# Reshaping a minibinder against peroxiredoxin

A phenylalanine, the second of an adjacent pair on a helix of peroxiredoxin, is the landmark of the site explored here with a 64-residue helical minibinder.

Target sequence: MPLEVGTQAPAFALKDSDRNDVSLSDYSGKTVVLSFYPAAFSGVCDTEMCAFRDSLSDLNSANADVLGIAVDNFFVAKEFKTKHNLNFPILVDHTANTARAYDTVLENFAGMDGYTAANRTVYVVDGSGTIQYVWRGENPGIEPDYDAVKAAVDGLK

Starting binder: DRETLRRIAKMNEEQFDAWMKRLAARLRREARERGLSEDQRRRRFARVMNIYYLEYHKAQAAAQ

Predicted complex (target, then binder):
Amino acid sequence: MPLEVGTQAPAFALKDSDRNDVSLSDYSGKTVVLSFYPAAFSGVCDTEMCAFRDSLSDLNSANADVLGIAVDNFFVAKEFKTKHNLNFPILVDHTANTARAYDTVLENFAGMDGYTAANRTVYVVDGSGTIQYVWRGENPGIEPDYDAVKAAVDGLK
Amino acid sequence: DRETLRRIAKMNEEQFDAWMKRLAARLRREARERGLSEDQRRRRFARVMNIYYLEYHKAQAAAQ
Repeated sequence: MPLEVGTQAPAFALKDSDRNDVSLSDYSGKTVVLSFYPAAFSGVCDTEMCAFRDSLSDLNSANADVLGIAVDNFFVAKEFKTKHNLNFPILVDHTANTARAYDTVLENFAGMDGYTAANRTVYVVDGSGTIQYVWRGENPGIEPDYDAVKAAVDGLK
Repeated sequence: DRETLRRIAKMNEEQFDAWMKRLAARLRREARERGLSEDQRRRRFARVMNIYYLEYHKAQAAAQ
């Protein structure tokens, strides 16, 4: 089960695909959309990240930023961001520690023993660090409801 | 492969980063030589790079 609405979002300090430091505390006073996904270049992940890319201007107008979070290493995350011209950070959670803290892991992903990946989950975190919206599909192949994410962000303005 | 995994397990982070850069270049070259589609290239790149990255960090954690 993902974390519930009303929960304090767990802290994190990760590097993005360009090795810049990104912490949850950097977004104090802003809404942030945390989009966890299992793996770059897996079809649905491509579609989801492009959907957030295409919506970013509207989200920014509502004082919200987007962070993509996955276990992909720096080289893969950079390739993914470059290929899809993503205009928001992709964070490298290669240990899956952040995904685990957010209760959004897939164990033995794709039949690989010991490979922990992030399940597809979207959290909307308000400026005080409280989770205000949570989405997870019935399986990782299901896309988020992007209109619902936008509505949740707009409700926090 | 097991022999490669044993070698990278002994590397420090700087050595491993350099090794991963060379692997990335080799995978891109091989994809061109084999005529892989861009989709095939990206999937293979992600799979191979992620496997070695995972195995390296598993080995580092086990040594601690």

Every structure and binding outcome below is computed, and none is measured. Each candidate is made from the template, meaning the best design so far, and compared with it. Mutations always belong to the binder, while the landmark, Phe75, belongs to the target.

## Candidate 1

Asp17→Glu lengthens an acid on helix 2, and Arg42→Tyr puts a ring on helix 3. The starting design cannot be placed reliably on the target, so the old contacts are unknown. For this binder, the pair greatly helps predicted binding and becomes the template.

Glu17 forms a salt bridge with target Arg19 and rests against Phe75. Tyr42 lies against target Phe41, Glu79 and Lys83, whose ring and carbon stems plausibly suit an aromatic partner. Either mutation could be responsible.

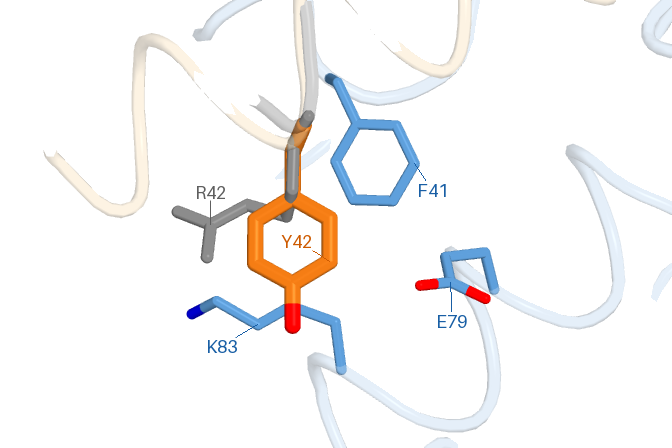
Arg42→Tyr, with the old side chain gray, the new one orange, and target Phe41, Glu79 and Lys83 blue. Dashes in these pictures mark polar contacts in a single prediction; the description keeps to bonds found in a majority of the models.

## Candidate 2

Arg28→Lys alters a helix 2 salt bridge to target Glu79. Met49→Val shortens a helix 3 residue that touches target Phe75 and Val76 and makes a backbone hydrogen bond to Asn73. Set against the template, predicted affinity comes out far behind.

No dependable binding geometry emerges. Lysine keeps the charge, so valine's shorter reach is a plausible but unproven cause.

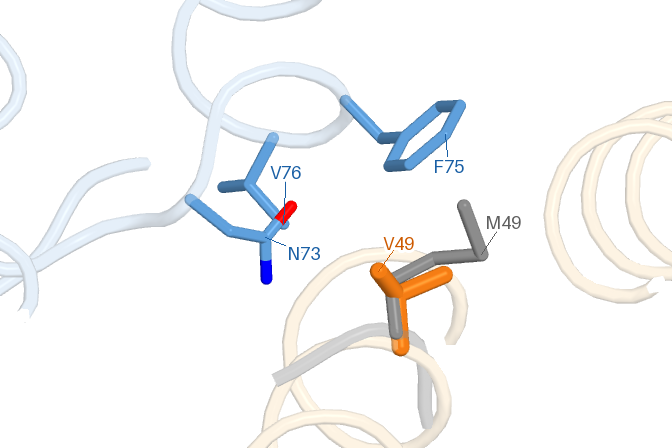
Met49→Val beside target Asn73, Phe75 and Val76.

## Candidate 3

Ala9→Gly on helix 1 and Gln40→Glu on helix 3 replace residues without lasting target contacts. Benchmarked against the template, the candidate ranks about equally for predicted binding and is not kept.

Neither new residue engages the target steadily, which probably explains the tolerance.

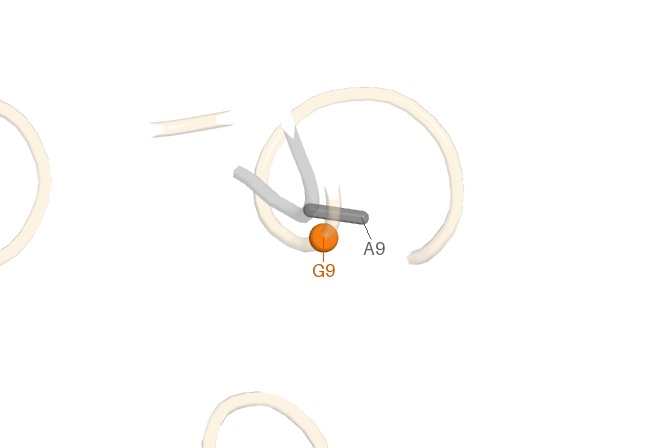
Ala9→Gly, with no target residue near enough to draw.

## Candidate 4

On helix 3, Arg41→Tyr replaces a salt-bridge partner of target Glu79, and Ala46→Met enlarges a residue touching target Val76. Carrying both, the modelled complex appears more stable, and this becomes the template.

Tyr41 only grazes Glu79, but Met46 reaches target Ala39 and Phe41 as well as Val76. Binder Asn50 also settles against target Tyr115. Filling a nonpolar patch may outweigh the lost charge pair, although the mutations are not tested apart.

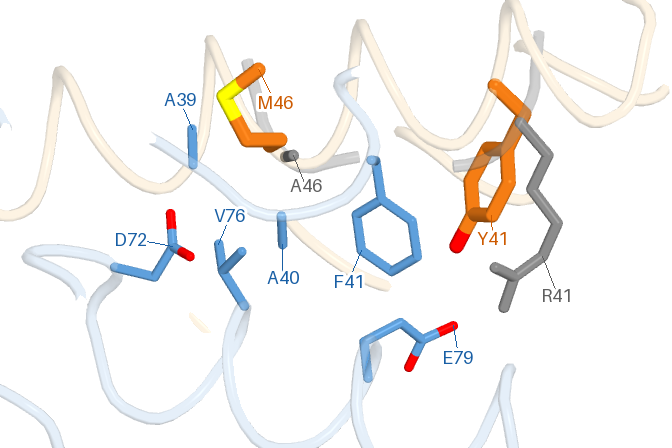
Ala46→Met and Arg41→Tyr among target residues including Ala39, Phe41, Val76 and Glu79.

## Candidate 5

Glu38→Asn neutralizes a helix 3 residue that leans on target Lys83 and pairs with its charge. Met49→Val again shortens the side chain over target Phe75 and Val76. The candidate shows sharply reduced binding in the prediction.

The binder's placement becomes uncertain. Both candidates containing Val49 fare this way, which casts suspicion on it, though removing the salt bridge may also matter.

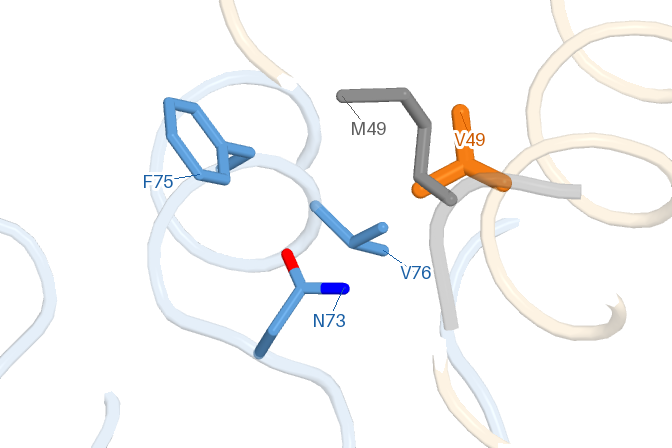
Met49→Val with target Asn73, Phe75 and Val76.

## Candidate 6

Met20→Ile introduces branching on helix 2, where methionine touches target Phe75. On this prediction, the mutation would make binding much weaker.

Ile20 still meets Phe75, and binder Tyr41 gains a hydrogen bond to target Glu79. However, binder Glu17 and Tyr53 lose contact with target Phe75 and Phe74, respectively. The stiffer, branched side chain may disturb how its neighbors fit around these rings.

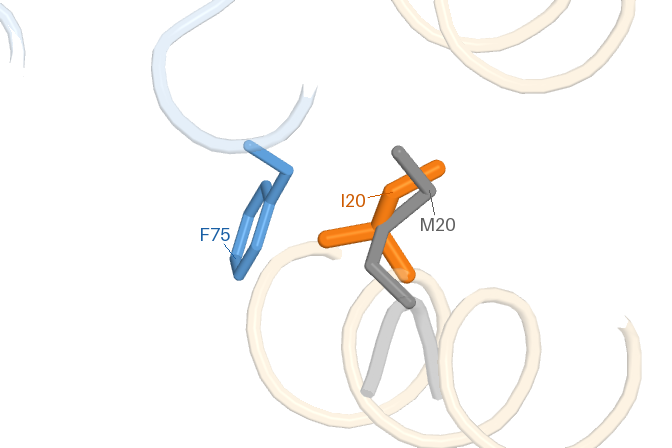
Met20→Ile next to target Phe75.

## Candidate 7

Met20→Trp puts a large double ring in place of the same contact with target Phe75. For this binder, the mutation is predicted to hinder binding severely.

No reliable complex is found. Aromatic stacking might seem attractive, but the space probably suits a slender, flexible chain better.

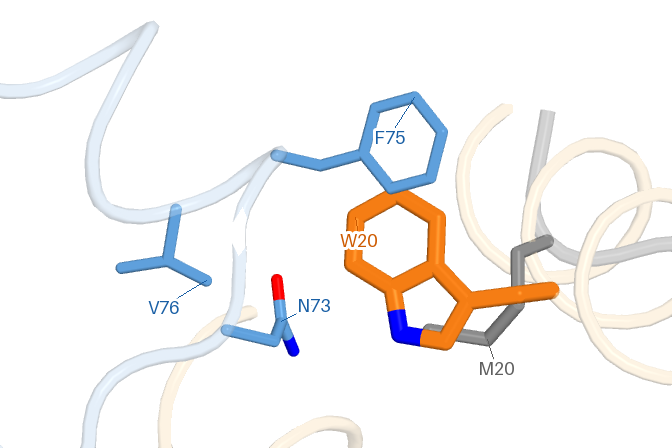
Met20→Trp near target Asn73, Phe75 and Val76.

## Candidate 8

Leu54→Trp enlarges a helix 3 residue that rests on target Tyr115. Its computed affinity comes out ahead, and it becomes the template.

Trp54 covers both Gly114 and Tyr115 in a target loop, where glycine's lack of a side chain may let a broad ring approach closely. Binder Tyr41 gains a hydrogen bond to target Glu79, and binder His57 meets target His94. These gains apparently outweigh binder Asn50 losing its hydrogen bond and packing with Tyr115.

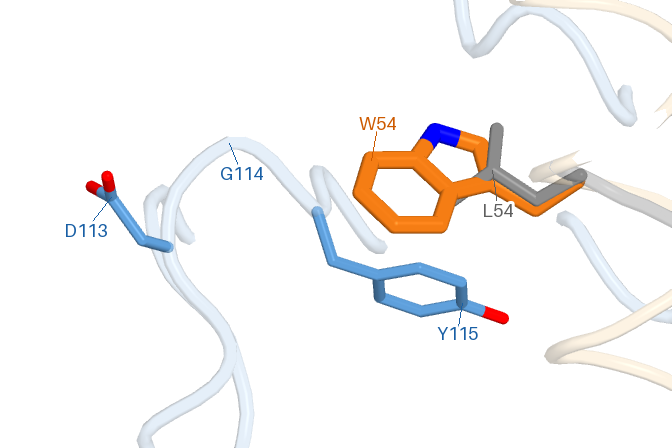
Leu54→Trp beside target Asp113, Gly114 and Tyr115.

## Candidate 9

Met20→Gln makes the contact with target Phe75 polar, while Tyr42→Phe removes the hydroxyl from the ring against target Phe41, Glu79 and Lys83. The candidate ranks far below the template for predicted binding.

Both positions keep their partners, but binder Met46 loses target Ala39, and binder Asn50 loses a hydrogen bond to target Asn73. An amide may suit Phe75 poorly, though the contacts do not clearly explain so large a drop.

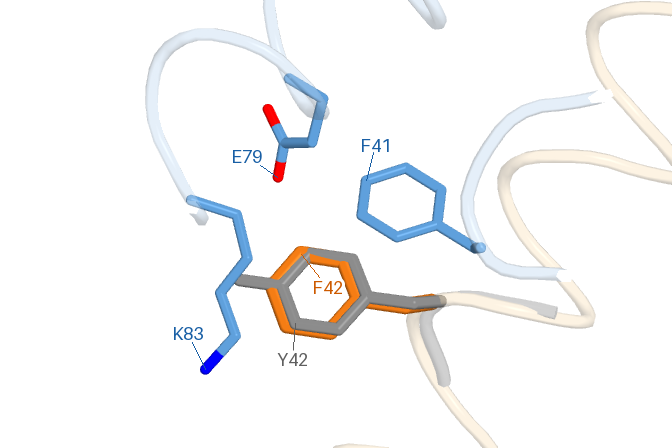
Tyr42→Phe with target Phe41, Glu79 and Lys83.

## Candidate 10

Arg28→Asp reverses the charge paired with target Glu79. Asn50→Glu changes a helix 3 residue that hydrogen-bonds to target Asp72 and Asn73, including the latter's backbone. The candidate shows greatly reduced binding in the model.

It has no trustworthy position on the target. Each mutation points an acid toward a target acid, so repulsion at either site is a reasonable explanation.

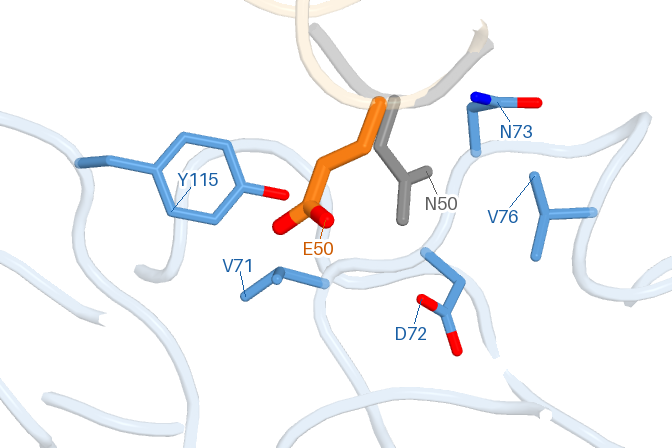
Asn50→Glu, overlaid on the template's pose, near target Asp72, Asn73, Val76 and Tyr115.

## Candidate 11

Glu17→Ser shortens the residue that pairs with target Arg19 and touches Phe75. Arg43→Glu reverses a helix 3 charge that only brushes target Phe41. With both, the predicted complex appears far less stable than the template's.

The binder cannot be placed with confidence. Serine cannot form the salt bridge, which may be the cause, but the new acid could contribute.

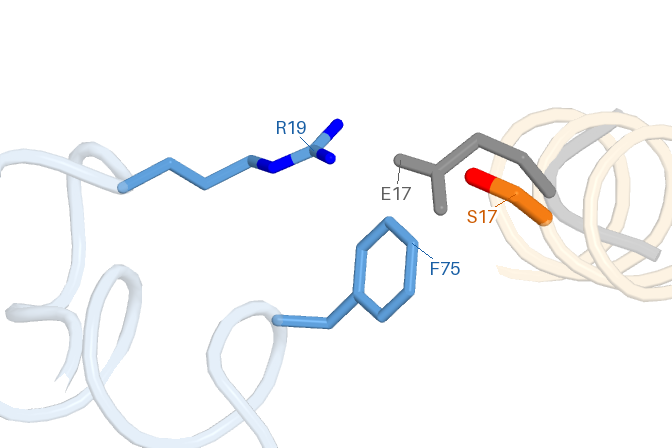
Glu17→Ser beside target Arg19 and Phe75.

## Candidate 12

Glu17→Asp shortens the partner of target Arg19 and Phe75, and Arg43→Lys changes the residue skimming target Phe41. On this prediction, binding would be about the same, so the template stays.

Asp17 keeps the salt bridge but leaves Phe75, while Lys43 remains peripheral. Together with the previous candidate, this suggests that charge matters more than exact shape at one or both positions.

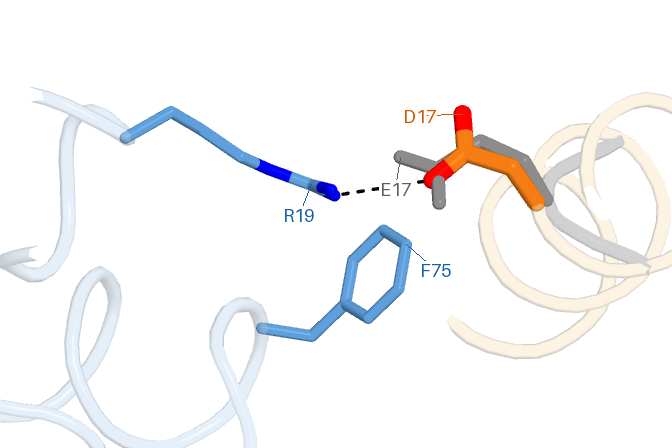
Glu17→Asp beside target Arg19 and Phe75.

## Candidate 13

Met46→Phe puts a ring where methionine meets target Ala39, Phe41 and Val76. Trp54→Tyr shrinks the ring over target Gly114 and Tyr115. For this binder, the pair strongly hinders predicted binding.

No convincing arrangement results. Phenylalanine may be too rigid for its patch, tyrosine may cover too little of the loop, or both.

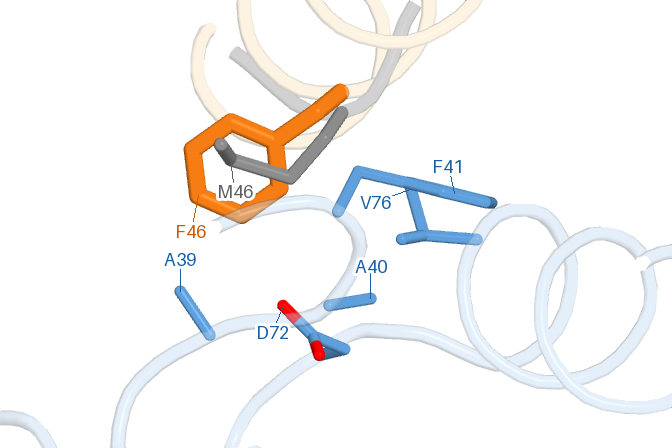
Met46→Phe among target Ala39, Ala40, Phe41, Asp72 and Val76.

## Candidate 14

Tyr53→Lys replaces a helix 3 ring lying against target Asn73, Phe74 and His94. Set against the template, its expected affinity comes out far behind.

This mutation alone leaves the complex poorly defined. A flexible, charged chain probably cannot supply the flat surface that tyrosine offers the neighboring target rings.

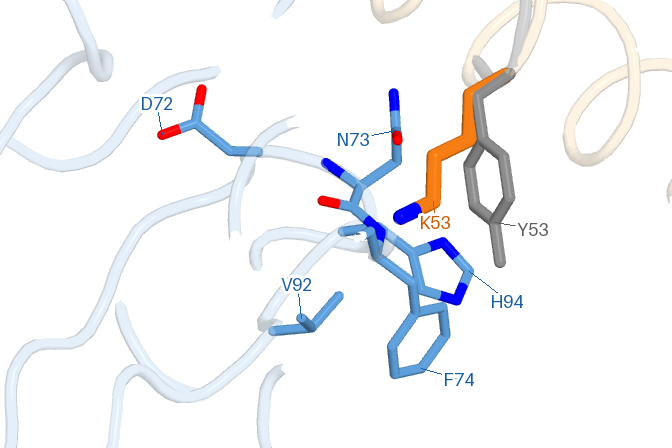
Tyr53→Lys, overlaid on the template's pose, near target Asn73, Phe74 and His94.

## Candidate 15

Met46→Tyr changes the contact with target Ala39, Phe41 and Val76, while Trp54→Asn removes the ring over target Gly114 and Tyr115. Benchmarked against the template, the candidate ranks much lower for computed binding.

Tyr46 keeps methionine's partners and hydrogen-bonds to Tyr115, and binder Tyr53 gains target Phe75. Yet Asn54 merely grazes target His94. Binder Lys21 and Phe45 lose target Phe75 and Val76, respectively, and binder Glu38 loses its salt bridge to target Lys83. The new contacts seem insufficient to offset an uncovered loop and these scattered losses.

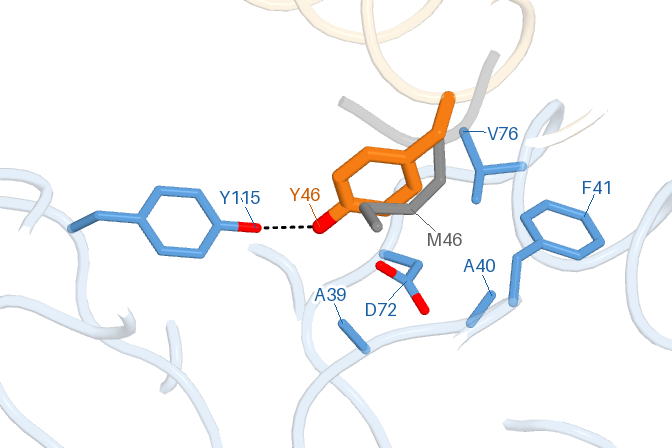
Met46→Tyr among target residues including Ala39, Phe41, Val76 and Tyr115.

## Candidate 16

Met46→Ile branches the side chain facing target Ala39, Phe41 and Val76, and Trp54→Tyr again alters the cover on target Gly114 and Tyr115. The candidate shows much poorer predicted binding.

Its placement is unresolved. Isoleucine may lack methionine's reach, but Tyr54 is shared with candidate 13 and could account for both results.

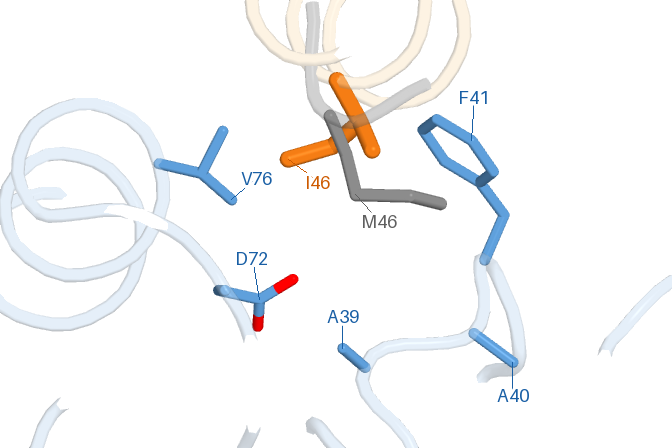
Met46→Ile among target Ala39, Ala40, Phe41, Asp72 and Val76.

## Candidate 17

Glu17→Leu makes the partner of target Arg19 and Phe75 nonpolar, and Trp54→Met narrows the residue over target Gly114 and Tyr115. Carrying both, the modelled complex appears less stable than the template's.

Leu17 keeps Phe75 but has no salt bridge, and Met54 keeps only Tyr115. Binder Asn50 regains its hydrogen bond and packing with Tyr115, which may partly cushion those losses.

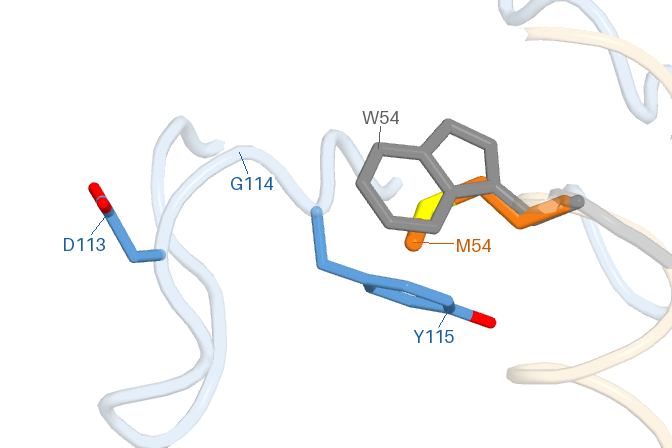
Trp54→Met beside target Asp113, Gly114 and Tyr115.

## Candidate 18

Met20→Lys gives the side chain against target Phe75 a charged tip. On this prediction, binding would be far weaker.

No well-defined complex remains. Lysine is flexible and unbranched like methionine, so this position seems to need nonpolar character as well as a slender shape.

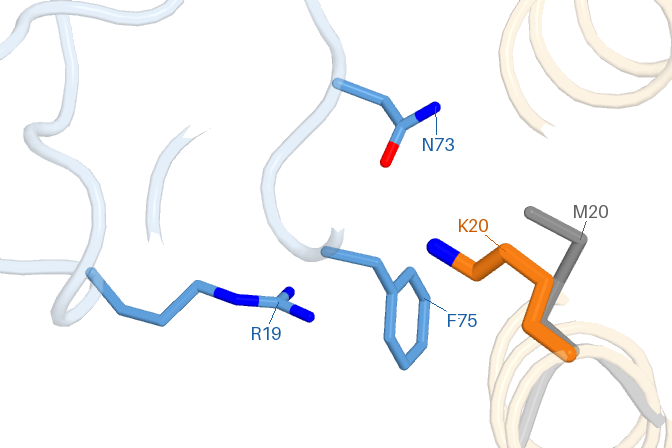
Met20→Lys, overlaid on the template's pose, near target Arg19, Asn73 and Phe75.

## The resulting design

The best design is candidate 8, which carries Asp17→Glu, Arg41→Tyr, Arg42→Tyr, Ala46→Met and Leu54→Trp. Its predicted binding is far better than the starting binder's, and its interface is modelled with confidence.

Final binder: DRETLRRIAKMNEEQFEAWMKRLAARLRREARERGLSEDQYYRRFMRVMNIYYWEYHKAQAAAQ

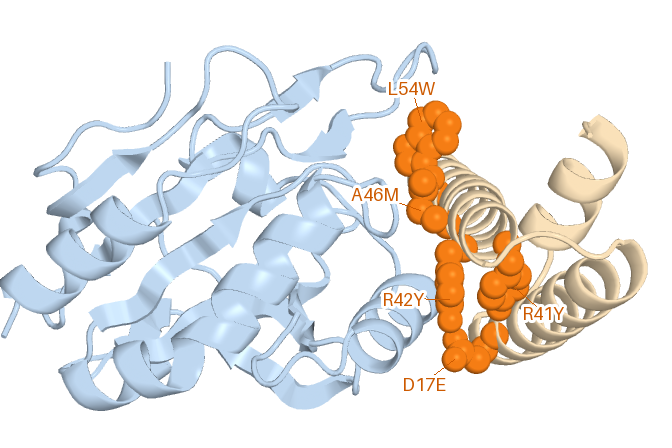
The final complex, with the target pale blue, the binder pale orange, and side chains that differ from the start as orange spheres.

## What this target wants from a binder

The predictions favor flexible, nonpolar side chains at the center: binder Met20 on target Phe75, Met49 across Phe75 and Val76, and Met46 against Ala39, Phe41 and Val76. The evidence is cleanest at position 20, since the other two change only alongside further mutations.

Around this center they favor aromatic rings, with binder Tyr42 against target Phe41, Glu79 and Lys83, Tyr53 against Asn73, Phe74 and His94, and Trp54 over Gly114 and Tyr115. Complementary polar groups complete the modelled interface. Binder position 17 offers an acid of either length to target Arg19, binder Arg28 and Glu38 pair with target Glu79 and Lys83, and binder Asn50 hydrogen-bonds to target Asp72 and Asn73.

The predictions disfavor branched, bulky or charged replacements at binder position 20 and lysine at 53. Paired mutations argue more tentatively against valine at 49, rings or branching at 46, smaller residues at 54, removing the acid at 17, and placing acids opposite target Asp72 or Glu79.